The target is a universal stress protein from Leuconostoc.

Target sequence: MAYKNILVAIDGSDVSNVLIKKAVEFAPQAHLDILTVVDTRSGGYFGTVVMNDDIIYQMEQDAEKVINKAYEYAKSLGHDNTDVHVRFGSPKQVIAREFPKDHNSDLIVVGKTGLSPLQRVMAGTVPAFVIQVADMDVLVMR

Starting binder: MIKRKYKSPSGKRYTLYVSFRDGLVHGKLKEDEGEDVAEFNSPLPDEDSEEEILKAAKRFIRRLELEEIQ

Computed backbone of the complex, before any changes:
Amino acid sequence: MAYKNILVAIDGSDVSNVLIKKAVEFAPQAHLDILTVVDTRSGGYFGTVVMNDDIIYQMEQDAEKVINKAYEYAKSLGHDNTDVHVRFGSPKQVIAREFPKDHNSDLIVVGKTGLSPLQRVMAGTVPAFVIQVADMDVLVMR
Amino acid sequence: MIKRKYKSPSGKRYTLYVSFRDGLVHGKLKEDEGEDVAEFNSPLPDEDSEEEILKAAKRFIRRLELEEIQ
Repeated sequence: MAYKNILVAIDGSDVSNVLIKKAVEFAPQAHLDILTVVDTRSGGYFGTVVMNDDIIYQMEQDAEKVINKAYEYAKSLGHDNTDVHVRFGSPKQVIAREFPKDHNSDLIVVGKTGLSPLQRVMAGTVPAFVIQVADMDVLVMR
Repeated sequence: MIKRKYKSPSGKRYTLYVSFRDGLVHGKLKEDEGEDVAEFNSPLPDEDSEEEILKAAKRFIRRLELEEIQ
């Protein structure tokens, strides 16, 4: 049985369109949930960002731009069965556990990199964590 | 190690390499005429026999809607 509900987790980097294109290529009949997670539990790079209402609003606006571009790209590939989502919280937990449970995802698609080099000192932790803890198949693109 | 060749509906050709590691069925799907590499990991809930690993790999491939070629 083909994949039915695919979570494509993006961050707006150059890889985001590659993830969408491959999901459409490998599972053209699937419903795509394209997700970006705004990490509100870090203060930016090691807490140097002041988290006030203006900063939070800008983060939300930036996330909306990311998912809107992703939606338009999926439409340009002819894939209309697509929803887009912004979530706030821990990227690891939302991508690996919370979103797939709420949306019955049977495939999670992530990029191998897509965080800043400083956040990658946390061991490229989002893709590795998703592979180790997710209950469904995980596809990692480079 | 399992090695198989596949074609997407768009006609792109892929080579799949399947192995088992860290409690997961690991697949590496390399586009033959490009640089793209897709790596998948499929959980094996309570079985690590060679037979069950092969079944999991075949199940994954059928879900990607790829056509096996020679």

All structures and binding effects described here are predicted by computation, and none has been measured.

Which better describes the Phe60Val variant: a stronger predicted binder than the starting design, or a weaker one? A stronger one. Phe60, in the binder's helix, rests against the target's Tyr3, whereas valine only grazes target Tyr3 and Asp137. Binder Ala38 gains contact with target Phe26, while binder Tyr14, Leu29 and Glu31 lose contacts with target Glu25, Phe26 and Lys22, respectively. The smaller side chain may let the binder settle differently, though the contacts alone do not explain the gain. This variant becomes the current lead.

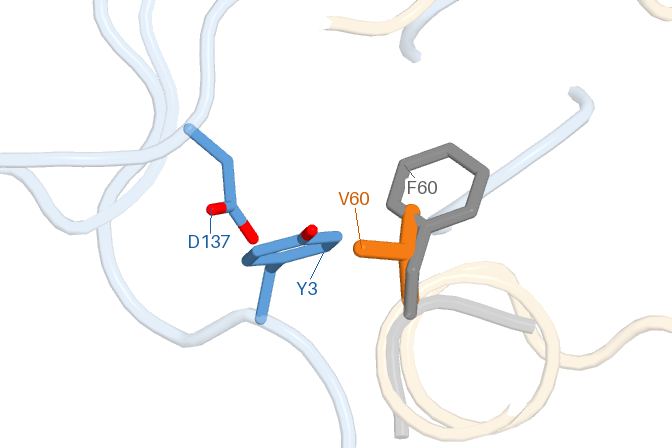
Phe60Val beside target Tyr3 and Asp137, with the old side chain gray, the new one orange and target residues blue. Each close-up shows one of several predicted models, with close polar atoms joined by dashes; only those that persist from model to model count as bonds in the text.

Could Phe40Pro + Arg63Glu give the binder a tighter hold on the target? No, the predicted hold is far looser, with no reliable placement of the binder. Phe40 lies in the binder's fourth strand, which pairs with the target's strand at Val138 and Val140, and proline tends to disrupt such pairing. Arg63, in the helix, forms a salt bridge with target Asp106, which glutamate would repel. Either mutation could be responsible.

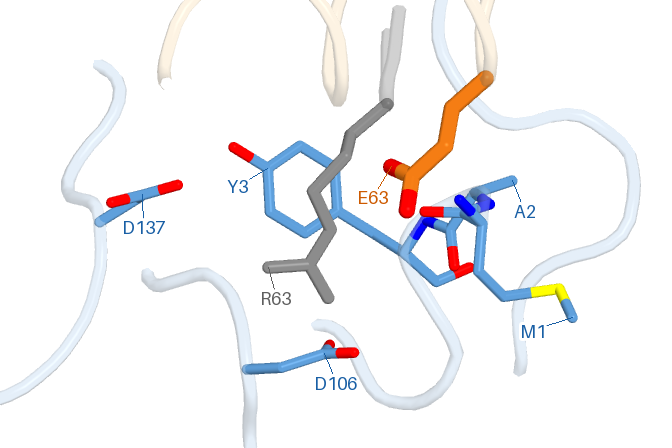
Arg63Glu laid onto the earlier pose, near target Met1, Tyr3, Asp106 and Asp137.

Does the Ala56Thr + Glu65Asn variant outperform the current lead at binding? Yes, it is predicted to. Helix position 56 has no lasting target contact with either side chain. In the loop after the helix, Glu65 leans on target Ala2, while Asn65 hydrogen-bonds to the backbone of target Phe26. That bond may help, although this step cannot separate the mutations. Binder Ala38 loses its contact with target Phe26, and Arg63 its backbone bond to target Tyr3. Both mutations are carried forward.

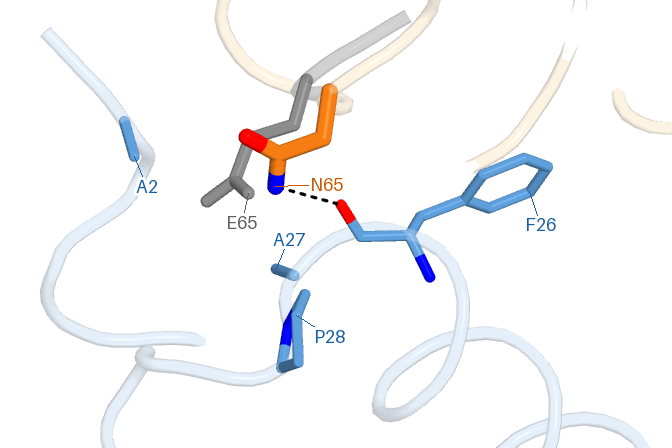
Glu65Asn with target Ala2, Phe26, Ala27 and Pro28.

Does Lys12Arg + Ala38Asp leave the binder binding better or worse than the current lead? Far worse in the prediction, which finds no dependable complex. Lys12, on the second strand, sits near the target's Lys22, and arginine keeps that like charge. Ala38, on the pairing strand, touches target Met141. Aspartate suits strands poorly and would bring a charge against this nonpolar side chain, making it a plausible cause.

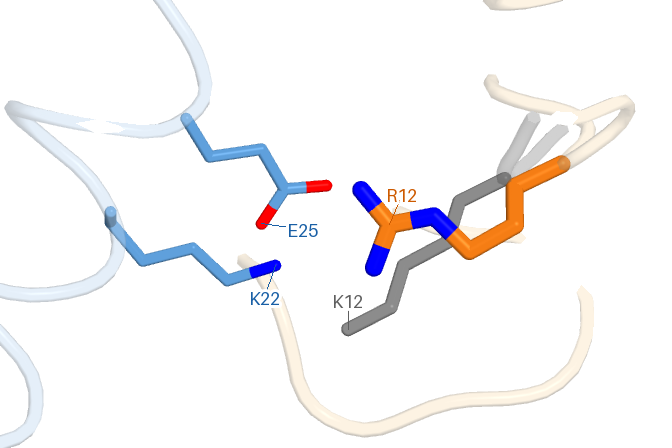
Lys12Arg laid onto the earlier pose, near target Lys22 and Glu25.

What does Val37Asp + Val60Lys do to the strength of the complex? It greatly weakens the modelled complex, leaving the binder's position uncertain. Val37, in the pairing strand, lies against target Arg142. Aspartate might attract that arginine, but it sacrifices a residue that favors strands. Lysine at 60 also puts a long, charged chain where a compact valine sits by target Tyr3.

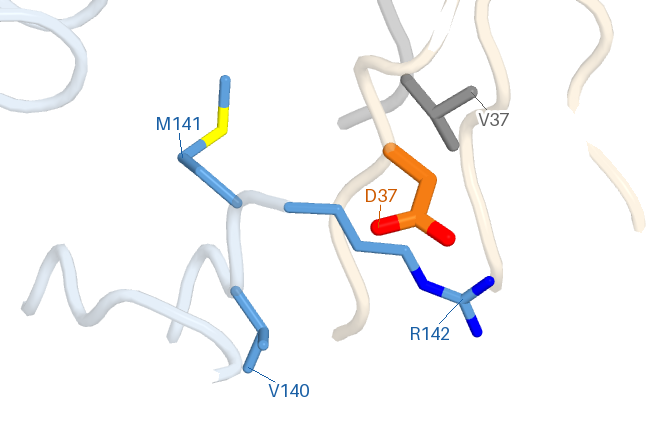
Val37Asp with target Val140, Met141 and Arg142.

Is the Asp36Glu + Pro43Arg + Val60Lys variant a stronger binder than the current lead, or a weaker one? A much weaker one is predicted, with no trustworthy binding arrangement. Glutamate keeps the charge of the loop's Asp36, which pairs with target Lys22, but changes its reach. Arginine replaces the small proline ring that meets target Met136. Val60Lys recurs, which casts suspicion on it without isolating it.

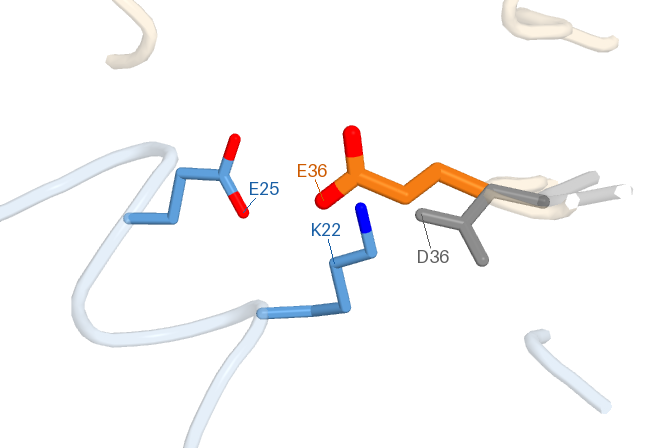
Asp36Glu laid onto the earlier pose, near target Lys22 and Glu25.

Could Val37Leu + Val60Lys + Asn65Glu tighten the binder's hold? No, the computed hold is far looser, and the docking is again unresolved. Leucine keeps position 37 nonpolar beside target Arg142, while glutamate at 65 gives up the amide of the residue that bonds to target Phe26. An earlier lead accommodates Glu65, so the shared Val60Lys is the likelier problem.

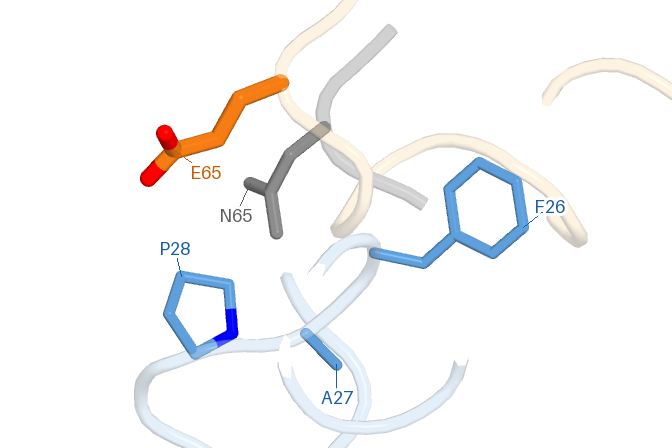
Asn65Glu laid onto the earlier pose, near target Phe26, Ala27 and Pro28.

Does the Val60Leu + Leu64Ile variant outperform the current lead? No, it is predicted to underperform badly, with no convincing pose. Leu64, at the end of the helix, nestles against target Tyr3 and Phe26. Isoleucine branches closer to the backbone, and leucine at 60 is larger than valine. Both mutations stay hydrophobic, so shape appears to matter here.

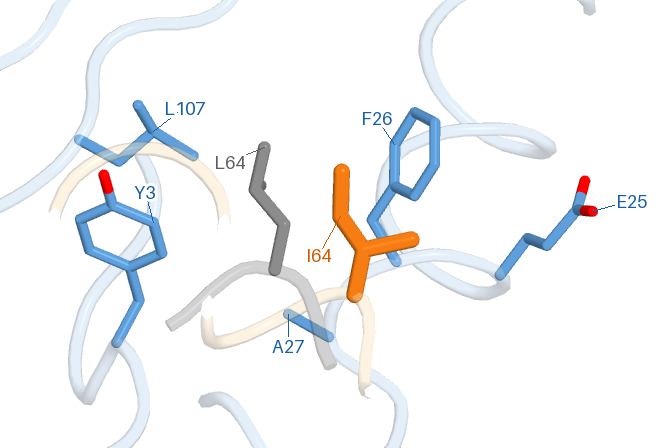
Leu64Ile laid onto the earlier pose, near target Tyr3, Phe26 and Leu107.

Does Arg63Tyr leave binding better or worse than in the current lead? The predicted binding is far worse. Arg63 hydrogen-bonds to the backbone of target Met1, lies against Tyr3 and forms a salt bridge with Asp106. Tyrosine instead touches target Ala2, Tyr3 and Phe26 and bonds to the Tyr3 backbone, while binder Arg59 gains a salt bridge to target Asp137. This lone mutation suggests that aromatic contact cannot replace arginine's charge and reach.

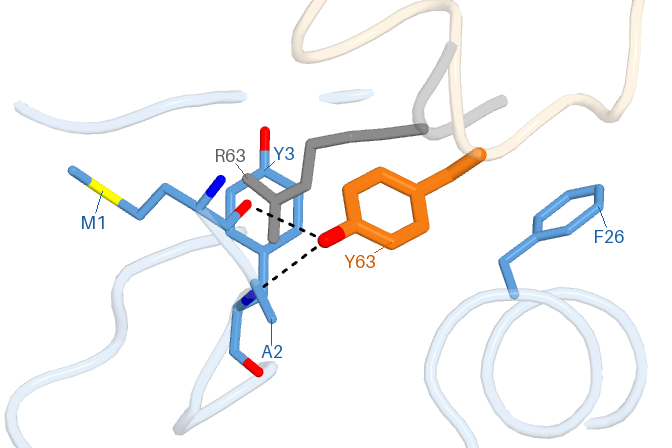
Arg63Tyr, with the old binder laid onto the new pose, near target Met1, Ala2, Tyr3 and Phe26.

What does Ala38Val + Leu66Asn do to the strength of the complex? It is predicted to weaken it severely, and no clear bound position emerges. Valine adds bulk where Ala38 meets target Met141, and asparagine puts a polar group where the loop's Leu66 covers target Phe26. Crowding, lost hydrophobic contact or both could account for this.

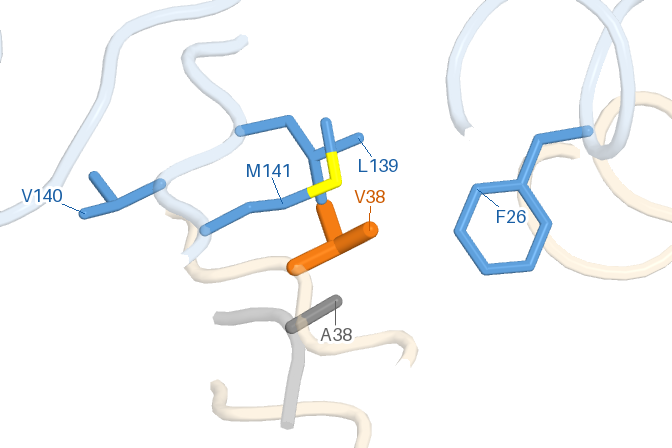
Ala38Val laid onto the earlier pose, near target Phe26, Leu139, Val140 and Met141.

Is the Asn41Tyr + Ser42Ala + Leu66Phe variant a stronger binder than the current lead, or a weaker one? A stronger one, by prediction. On the pairing strand, Tyr41 keeps asparagine's backbone bond to target Val138 and contact with Ile131, and also reaches Val140. Ala42 gives up serine's hydrogen bond to target Asp137, but binder Arg59 forms a salt bridge there. Phe66 stays against target Phe26, which gains binder Pro9 as a neighbor and loses Tyr14. Binder Lys12 no longer sits close to target Lys22. Broader nonpolar contact may explain the gain, and all three mutations join the lead.

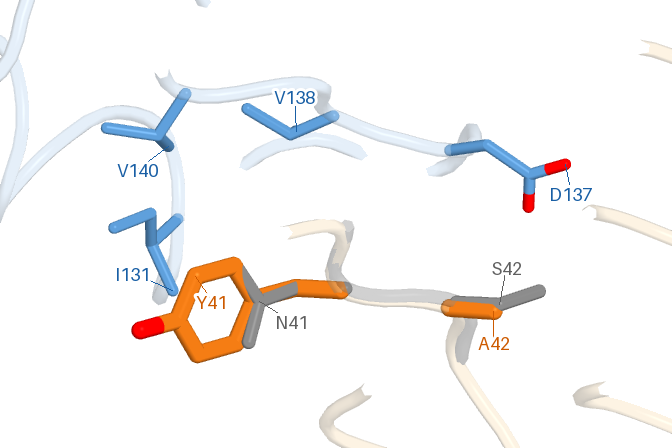
Asn41Tyr + Ser42Ala with target Ile131, Asp137, Val138 and Val140.

Could Tyr41Leu give the binder a tighter hold? No, a far looser hold is expected. Leucine retains the backbone bond to target Val138 and the contact with Ile131, but misses Val140. Binder Leu24 also loses touch with target Ile131. Since nothing else is mutated, the broad ring seems important for covering this patch.

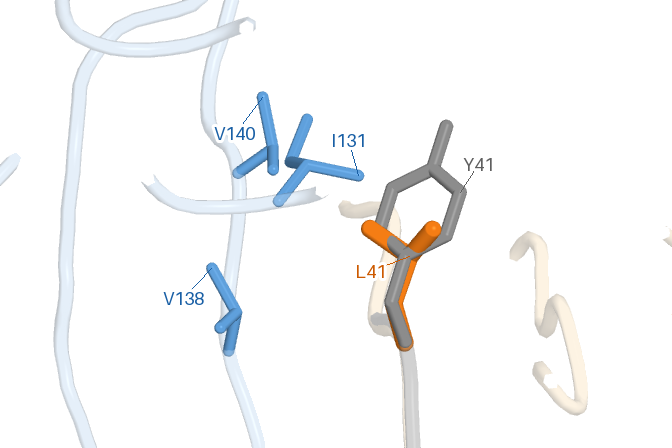
Tyr41Leu with target Ile131, Val138 and Val140.

Does the Glu39Met + Phe40Tyr + Val60Ser variant outperform the current lead? No, it falls far behind in predicted binding. Met39 keeps the backbone bond to target Val140 but loses glutamate's salt bridge with Lys112. Tyr40 makes fuller contact with target Leu139. Ser60 hydrogen-bonds to target Asp137, while binder Arg59 loses its salt bridge to that residue. The lost charge pairs may outweigh the new contacts.

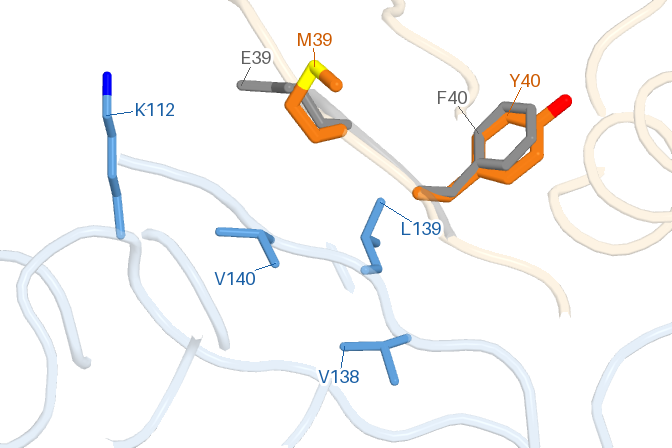
Glu39Met + Phe40Tyr with target Lys112, Val138, Leu139 and Val140.

Does Ala38Glu leave binding better or worse than in the current lead? Worse, as modelled. Alanine only brushes target Phe26 and Leu139 through Met141. Glutamate reaches target Phe26 and forms a salt bridge with Lys22, and binder Phe40 and Pro43 gain contacts with target Leu139 and Asp135. These additions do not explain the decline. With aspartate and valine also appearing in losing variants, the site may simply prefer a very small side chain.

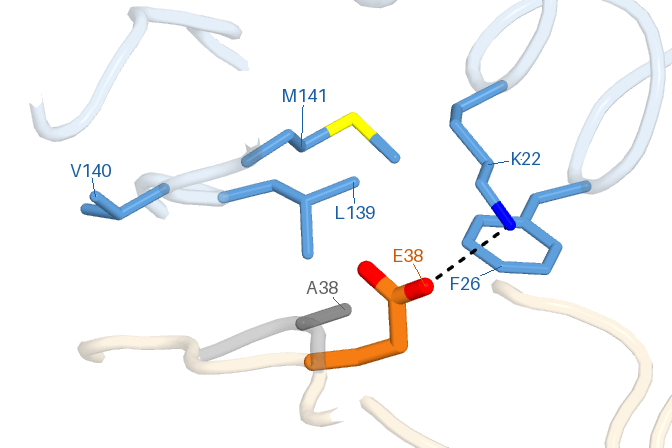
Ala38Glu with target Lys22, Phe26, Leu139 and Met141.

What does Leu24Trp + Arg59His do to the strength of the complex? It weakens the predicted complex. On the third strand, Leu24 touches target Ile131, whereas tryptophan meets Ala134 instead. The shorter, mostly neutral His59 loses the salt bridge to target Asp137, and binder Pro43 parts from target Met136. Any of these losses could contribute.

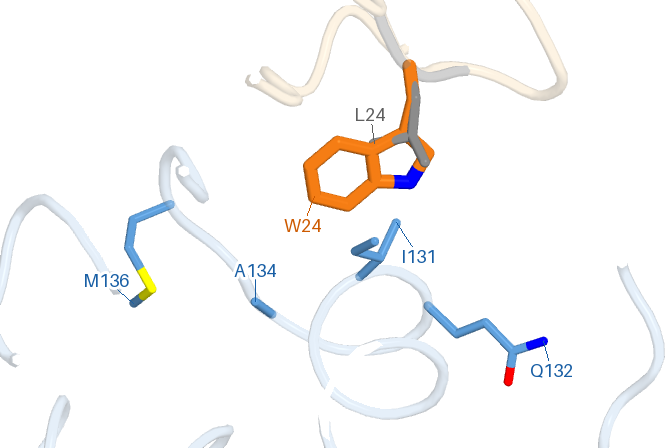
Leu24Trp with target Ile131, Gln132, Ala134 and Met136.

Is the Ser10Asn + Pro43Tyr + Asn65Trp variant a stronger binder than the current lead, or a weaker one? A far weaker one is predicted. Loop residue 10 still touches target Glu25 but loses its hydrogen bond, and Tyr43 abandons target Met136. Trp65 trades the bond to target Phe26 for contact with Ala2 and Gln29. Binder Pro9 and Tyr14 gain contacts with target Pro28 and Phe26, but binder Leu24 leaves target Ile131, and binder Lys12 again nears target Lys22. The added bulk apparently cannot replace the specific interactions it removes.

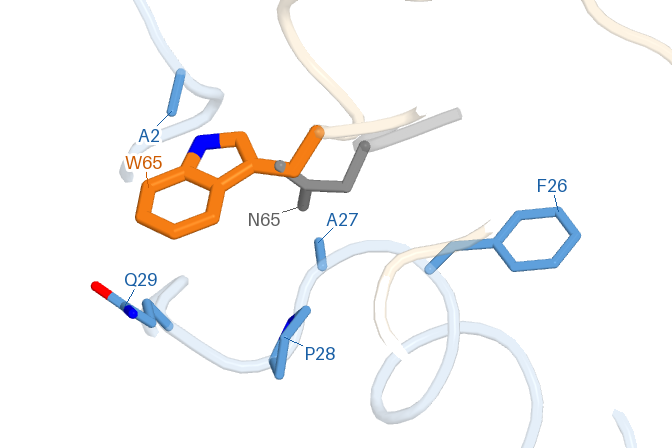
Asn65Trp with target Ala2, Phe26, Pro28 and Gln29.

Could Leu24Met + Val60Tyr + Leu64Gln tighten the binder's hold? No, the predicted hold is much looser, without a credible pose. Methionine is a more flexible partner for target Ile131, and tyrosine returns a bulky ring to position 60. Glutamine makes position 64 polar where leucine fits among target Tyr3, Phe26 and Leu139, a likely cost that this step cannot isolate.

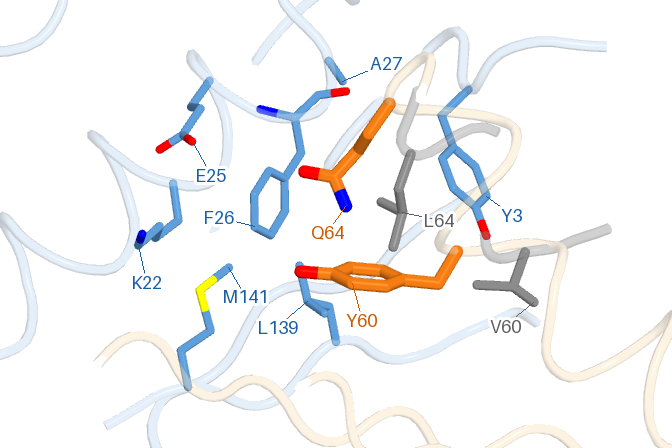
Leu64Gln + Val60Tyr laid onto the earlier pose, near target Tyr3, Phe26, Leu139 and Met141.

Does the Asp36Ser + Arg59Glu + Val60Tyr variant outperform the current lead? No, it is predicted to do far worse, and its placement is unreliable. Serine cannot keep the salt bridge to target Lys22, Glu59 would repel target Asp137, and Tyr60 may crowd the space by target Tyr3.

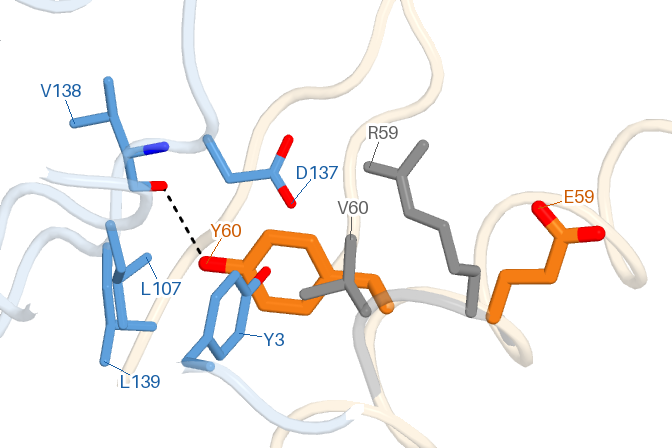
Val60Tyr + Arg59Glu with target Tyr3, Leu107, Asp137 and Leu139.

The best design overall carries Asn41Tyr + Ser42Ala + Ala56Thr + Phe60Val + Glu65Asn + Leu66Phe. It is predicted to bind far better than the starting design, with a confidently modelled interface.

Final binder: MIKRKYKSPSGKRYTLYVSFRDGLVHGKLKEDEGEDVAEFYAPLPDEDSEEEILKTAKRVIRRLNFEEIQ

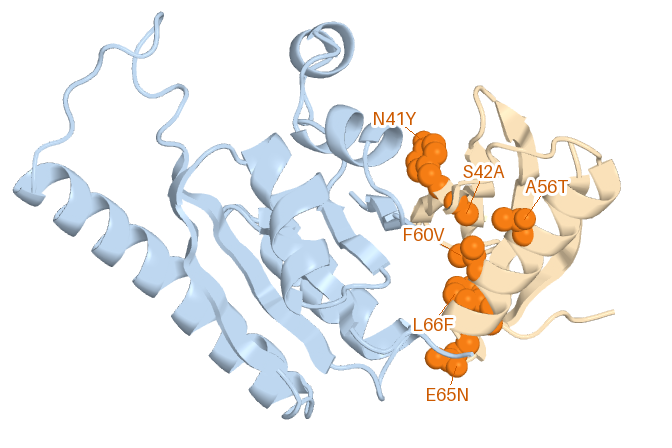
The final complex, with the target pale blue, the binder pale orange and the side chains that differ from the start as orange spheres.

The predictions favor a binder that pairs its strand with the target's, through backbone bonds from binder positions 39 and 41 to target Val140 and Val138. They favor a broad aromatic residue at 41 over target Ile131 and Val140, with Leu24 beside Ile131 and Pro43 against Met136. Around target Phe26, they favor nonpolar binder residues: Pro9, Leu64 and Phe66.

The preferred polar partners are binder Arg63 for target Asp106 and Asp137, Arg59 for target Asp137, Glu39 for target Lys112, and Asp36 for target Lys22. Binder Ser10 and Asn65 add hydrogen bonds to target Glu25 and the Phe26 backbone. The support is most direct for Tyr41, Arg63, Ala38 and Val60, each of which beats an alternative in a single mutation.

The predictions discourage enlarging binder positions 38 and 60 or replacing the arginine at 63. More tentatively, they discourage proline or aspartate in the middle of the pairing strand, polar residues at 64 and 66, and trading salt bridges for extra surface contact.